Student: The target is a SnoaL-like domain-containing protein: MSKTSPEQNKALVLAAFDTLFNKRDYAAAERFWSDKYIQHSAHIEPGRDGLFNLIRSIPDSLRYEHGPILAEGDYVIVHGRFSGHGRPAAWIAADIVRIENGKLAEHWDVLQDEANQAESKSGLPMFGDRFPA

The starting minibinder is: DRLSEFEKALLVKIGAFFDNPELREASDAAFDSGERSPLRPVIEARERALREDGELSEEERRELAEHLEEVRRLAQ

Predicted structure:
Amino acid sequence: MSKTSPEQNKALVLAAFDTLFNKRDYAAAERFWSDKYIQHSAHIEPGRDGLFNLIRSIPDSLRYEHGPILAEGDYVIVHGRFSGHGRPAAWIAADIVRIENGKLAEHWDVLQDEANQAESKSGLPMFGDRFPA
Amino acid sequence: DRLSEFEKALLVKIGAFFDNPELREASDAAFDSGERSPLRPVIEARERALREDGELSEEERRELAEHLEEVRRLAQ
């Protein structure tokens, strides 16, 4: 079985993230994540169950938007924004995912609270081309 | 008549499931072109695999049936 290409890996990650975070379709999402999924995030309990249980605990208003996405070899890195999670500031994320056998197999992340215009030293938004309202 | 990004991801998942060069090639062709027209060979190959009942594990049969349903929706 040959490996999936970087472009294919980007498509997998975006579809998986939309299915889990935006659609909240856990049965469909389960088919994108490996049953041996390895989680490195400090915020998430181990395994596929740890991730899915975390998302179940977040309000249904949760939304994920992706920005730049890059892939090389088996790895995908995607810049993104989580909002609607019950906190005043959105989370700006960098998510790193390793693909194996056409499934999301391993994940790392960093998260930072989104700065508004008054908080920004650069004068530019952390995500997209506009500051949050 | 063009495949969305979500539909292209489904084709990657389907192609990666089978250790069969012809199925993989058909799925990759649909992915690369973004066109629905290459999907018929993928559907036919998967239908043949499902009919050869004794060669698949119980888990593989269930996943194949689910993937075939997804591909049929894409081919319409």

Tutor: Every structure and effect on binding here is a computed best guess, not a measurement.

Student: For binding to the target, is the binder with V12->L, R24->Q and E66->Y an upgrade or a downgrade?

Tutor: A predicted downgrade, so the start remains the working design. Neither version can be placed reliably on the target, so contacts cannot explain it.

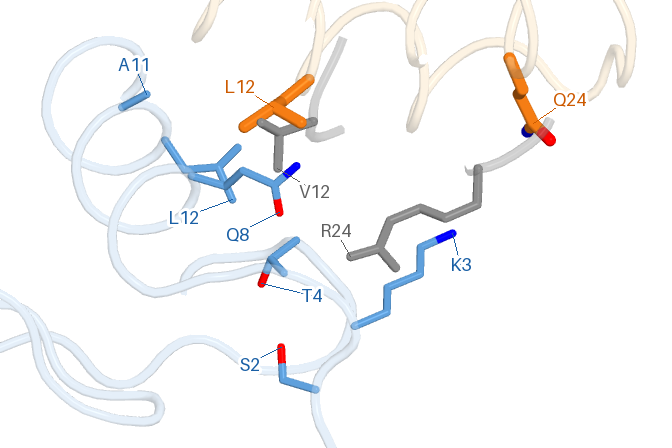
V12->L and R24->Q near target T4, Q8 and L12, with old side chains gray, new ones orange and target residues blue. Each close-up shows one of several predicted models, with close polar atoms joined by dashes; some don't hold up in repeat predictions, and the text doesn't count them.

Student: Does K13->L with A16->S gain or lose affinity?

Tutor: It gains a great deal of predicted affinity and becomes the working design. The binder now has a definite placement: on helix 1, L13 rests against target R31 and F32, while S16 grazes target M1, T4, N101 and G102. Leucine plausibly suits the aromatic ring and avoids lysine's repulsion from arginine, though neither mutation is tested alone.

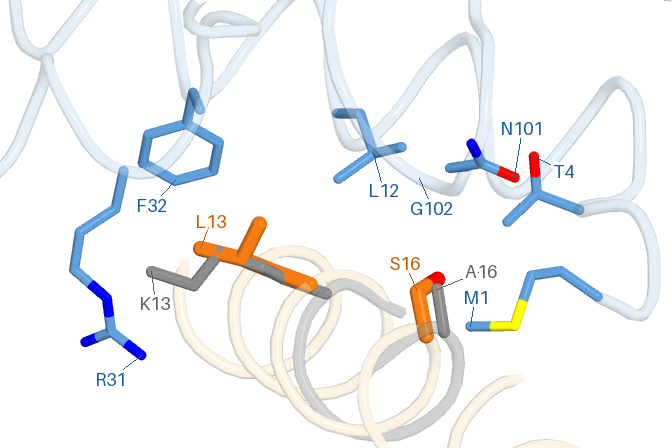
K13->L and A16->S with target T4, R31, F32 and N101.

Student: Do F6->L, D28->N and E70->G improve affinity?

Tutor: No, predicted affinity drops sharply. In the working design, F6 on helix 1 lies against target A15, D28 on helix 2 hydrogen-bonds to target Q8, and E70 on helix 4 forms a salt bridge with target R31. With all three altered, no reliable placement remains, and the blame cannot be divided.

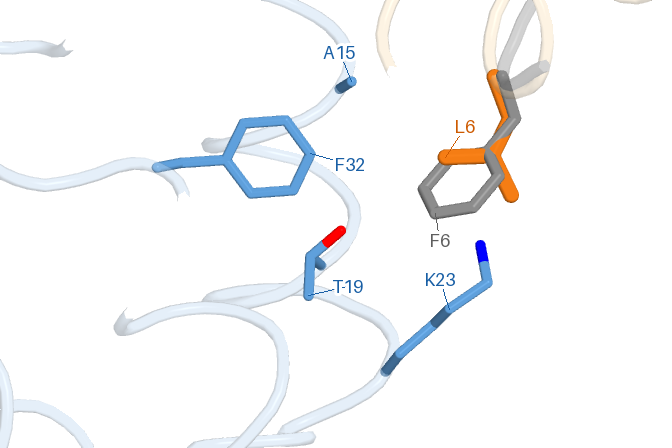
F6->L beside target A15, T19 and F32.

Student: Is the trial of F6->M, A9->I and S16->H an upgrade or a downgrade?

Tutor: A large predicted downgrade, with no settled binding position. Binder A9 had fitted against target A11, and S16 had skimmed the target, so bulkier replacements may crowd helix 1 away. Methionine's share cannot be separated here.

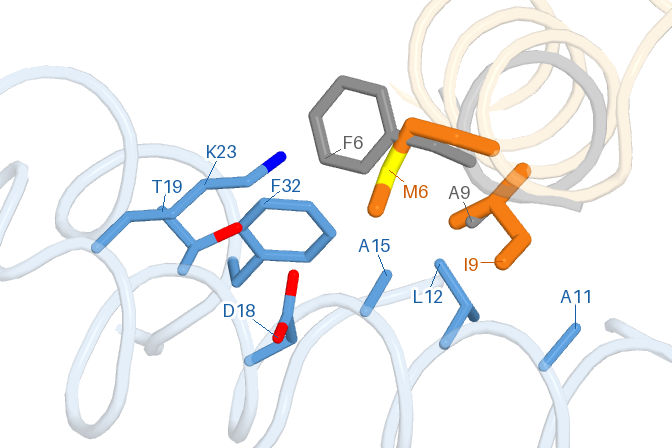
A9->I and F6->M near target A11, A15 and F32.

Student: Does F31->S gain or lose affinity?

Tutor: It loses heavily in the prediction. Binder F31, on helix 2, covers E7, Q8 and A11 on a target helix. Small, polar serine probably cannot replace that broad surface, and this mutation alone leaves the binder's placement uncertain.

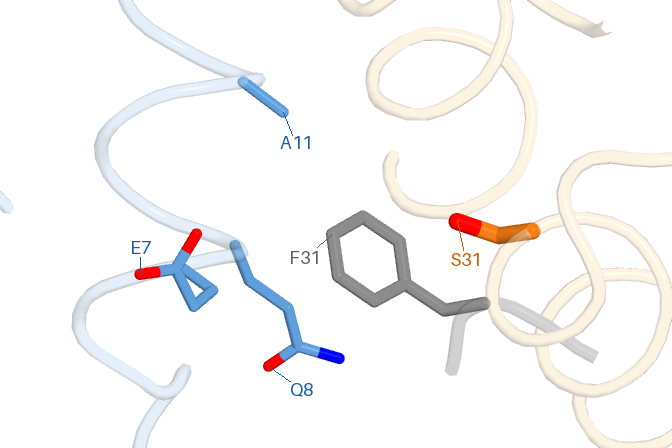
F31->S facing target E7, Q8 and A11.

Student: Do F6->H, L13->I and R24->S improve affinity?

Tutor: No, modelled affinity falls steeply. H6 only brushes target A15, T19 and F32, and I13 meets target L12 and F32 but loses R31. S24 gives up arginine's hydrogen bond to the target's K3 backbone, and binder A9 leaves target A11. The loosening appears spread across the interface.

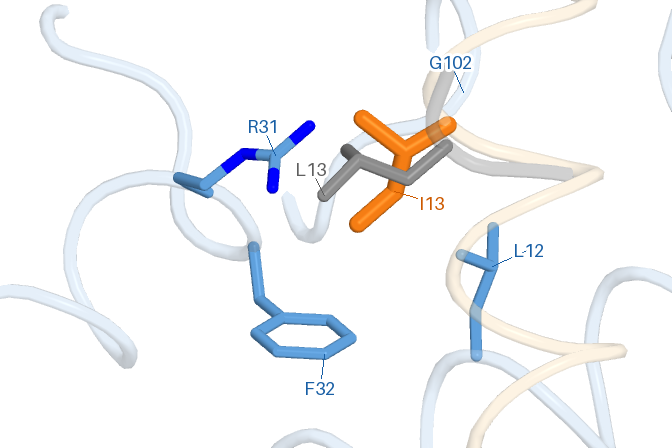
L13->I among target L12, R31 and F32.

Student: Is F31->N with E70->F an upgrade or a downgrade?

Tutor: A severe computed downgrade, with no dependable placement. Asparagine removes the ring covering target E7, Q8 and A11, while phenylalanine cannot keep the salt bridge to target R31. Either loss could matter.

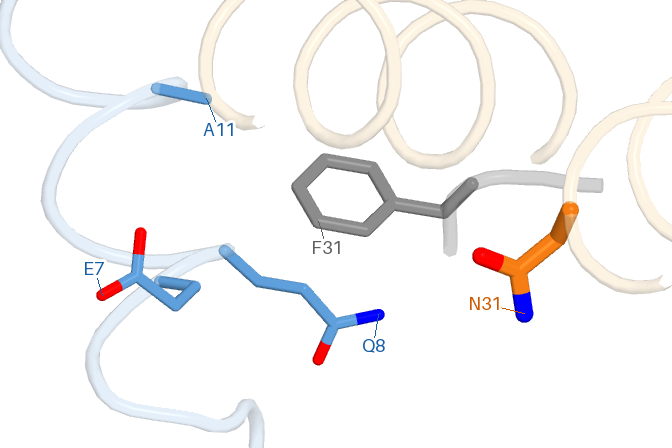
F31->N beside target E7, Q8 and A11.

Student: Explain whether F17->D gains or loses affinity.

Tutor: It gains predicted affinity and joins the working design. On helix 1, F17 hardly reached target K103, whereas D17 forms a salt bridge with target R31. A carboxylate seems better matched to this positively charged patch than a poorly engaged ring.

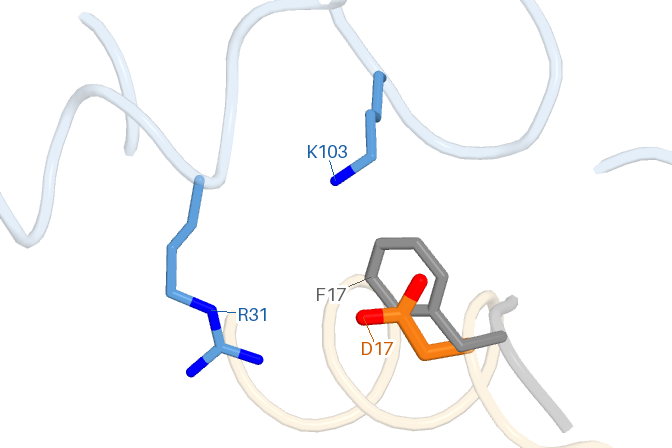
F17->D with target R31 and K103.

Student: Does A9->V improve affinity?

Tutor: No, expected affinity drops. Valine keeps alanine's contact with target A11 and adds target A15 and F32, and binder L13 reaches target L12. But binder F6 loses target A15, suggesting that the branched side chain gains its contacts by displacing a neighbor.

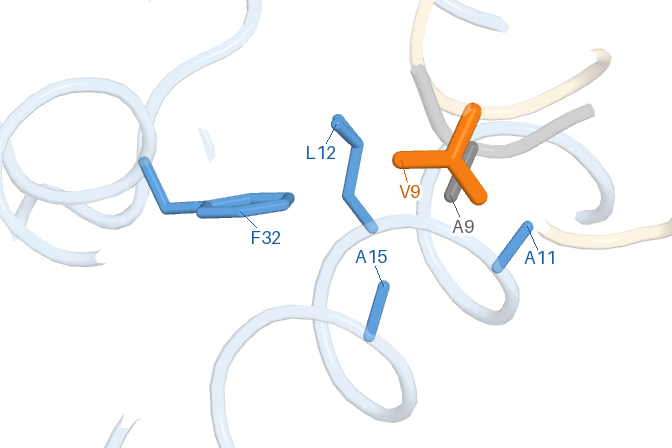
A9->V near target A11, A15 and F32.

Student: Is G15->R with H67->L an upgrade or a downgrade?

Tutor: A predicted downgrade. Neither position had a steady target contact before. Now R15, on helix 1, hydrogen-bonds to target S2 and leans on target T4, while L67, on helix 4, meets target R31. However, binder E70 loses its salt bridge to that arginine, which may outweigh the additions.

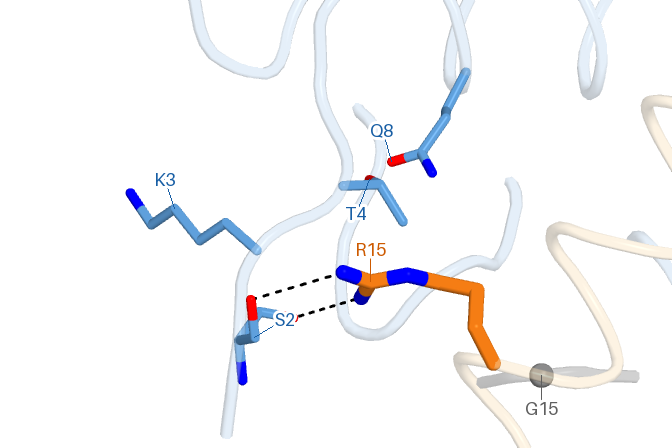
G15->R beside target S2, K3 and T4.

Student: Does combining L13->F, F31->N and E70->W gain or lose affinity?

Tutor: It loses much of its predicted affinity, along with any clear placement. The trial enlarges the side chain against target R31 and F32, strips the ring from binder position 31 and removes a salt bridge, so no single cause stands out.

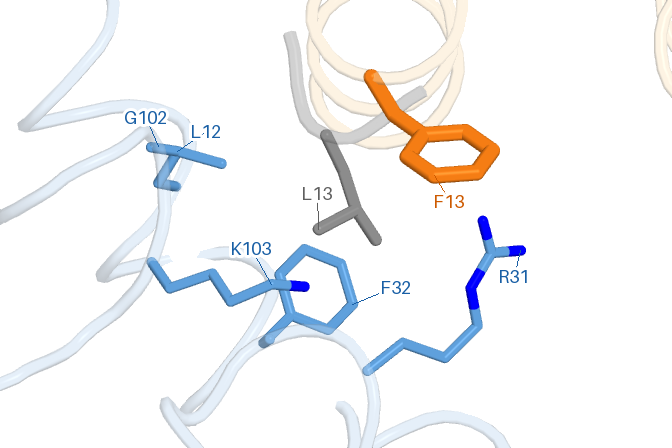
L13->F, overlaid on the earlier design's pose, near target L12, R31 and F32.

Student: Does F6->M alone improve affinity?

Tutor: No, predicted affinity is about steady, and the working design keeps F6. Methionine preserves the contact with target A15, and binder L13 picks up target L12. A flexible hydrophobic chain apparently serves here, which points to A9->I, S16->H or the combination for the earlier loss involving methionine.

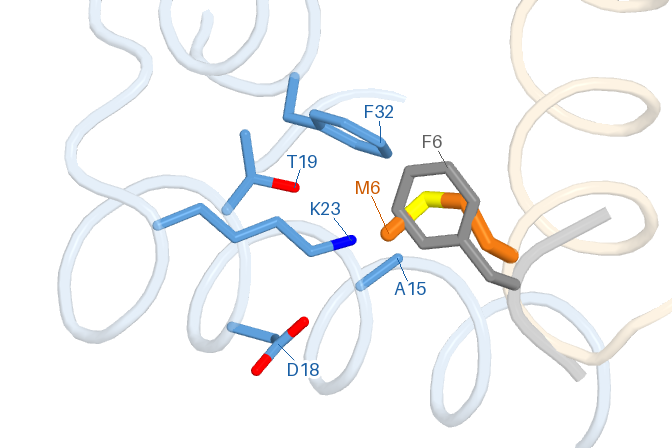
F6->M near target A15, T19 and F32.

Student: Are V12->H, L13->E and F31->H together an upgrade or a downgrade?

Tutor: A major modelled downgrade, leaving the binding position unresolved. Binder V12 had nestled against target T4, Q8 and L12. Making it more polar together with L13 and F31 probably dismantles much of the hydrophobic contact.

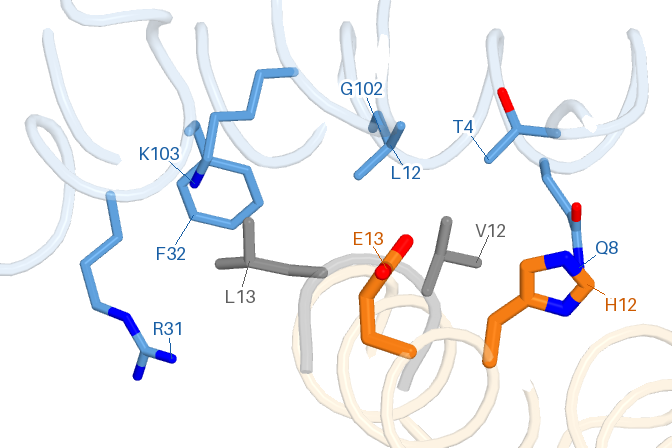
L13->E and V12->H, overlaid on the earlier design's pose, near target Q8, L12, R31 and F32.

Student: Does L13->H gain or lose affinity?

Tutor: It suffers a large predicted loss. Histidine keeps target F32, adds target L12 and K103, and hydrogen-bonds to the target's G102 backbone, but leaves target R31. Binder F6 also reaches target F32. The contacts alone don't explain the drop; burying a polar ring may cost more than the hydrogen bond repays.

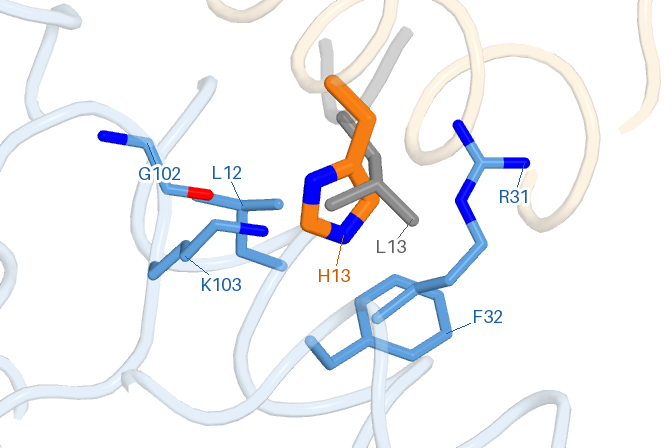
L13->H among target L12, F32, G102 and K103.

Student: Do G15->R, S27->A and S33->T improve affinity?

Tutor: Yes, predicted affinity improves, and all three enter the working design. Unlike glycine, R15 hydrogen-bonds to the target's K3 backbone, and binder L13 gains target L12. Positions 27 and 33, on helix 2, make no lasting target contact before or after, though alanine may stabilize the helix. No mutation is isolated, but the earlier loss with G15->R now looks more likely to involve H67->L.

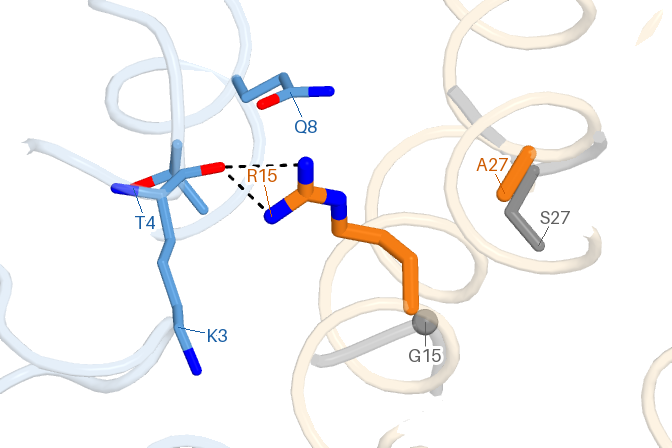
G15->R and S27->A with target K3, T4 and Q8.

Student: Is the trial of F6->L, V12->A and F31->Y an upgrade or a downgrade?

Tutor: A steep predicted downgrade, without a trustworthy placement. Binder F6 had touched target A15 and F32, and V12 target Q8 and L12. Shrinking both may leave gaps, and tyrosine's hydroxyl may fit poorly, but their effects are entangled.

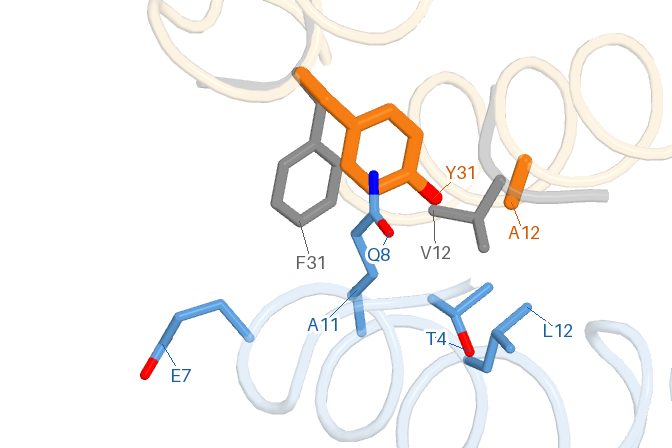
F31->Y and V12->A, overlaid on the earlier design's pose, near target E7, Q8, A11 and L12.

Student: Does D17->Y gain or lose affinity?

Tutor: It loses greatly in the prediction. In the working design, D17 forms salt bridges with both target R31 and K103, while tyrosine merely grazes K103, as phenylalanine did. That strengthens the case for negative charge here.

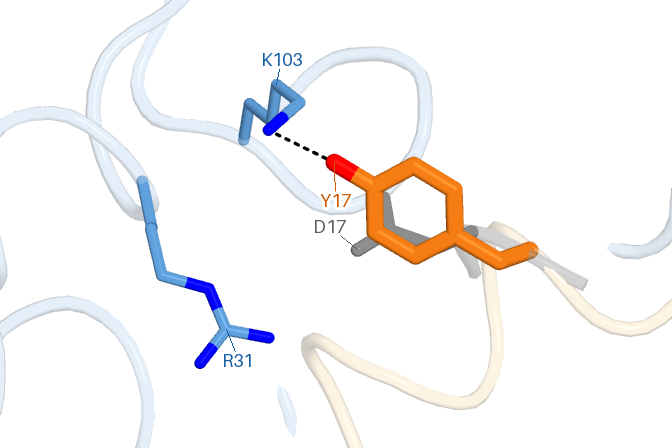
D17->Y with target R31 and K103.

Student: Which design is best overall?

Tutor: The one carrying K13->L, G15->R, A16->S, F17->D, S27->A and S33->T, which has a confidently modelled interface and is predicted to bind far better than the start: DRLSEFEKALLVLIRSDFDNPELREAADAAFDTGERSPLRPVIEARERALREDGELSEEERRELAEHLEEVRRLAQ

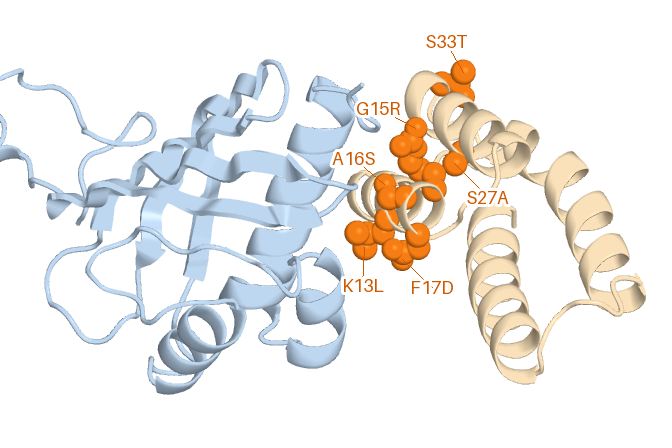
The final complex, with the target pale blue, the binder pale orange and side chains that differ from the start as orange spheres.

Student: What does this target want from a binder?

Tutor: The predictions favor a closely fitted hydrophobic face against the target's helices. On binder helix 1, that means phenylalanine or methionine at 6 against target A15, a small alanine at 9 against target A11, valine at 12 against target Q8 and L12, and leucine at 13 against target L12, R31 and F32. From helix 2, phenylalanine at 31 covers target E7, Q8 and A11.

Around that face, they favor acidic side chains: binder D17 for target R31 and K103 and, less certainly because they never change alone, E70 for target R31 and D28 for target Q8. Binder R15 may help through its hydrogen bond to the target backbone.

They argue against polar replacements at binder positions 13 and 31, extra bulk at 9 and aromatic rings at 17, and against adding contacts at the expense of existing packing or salt bridges.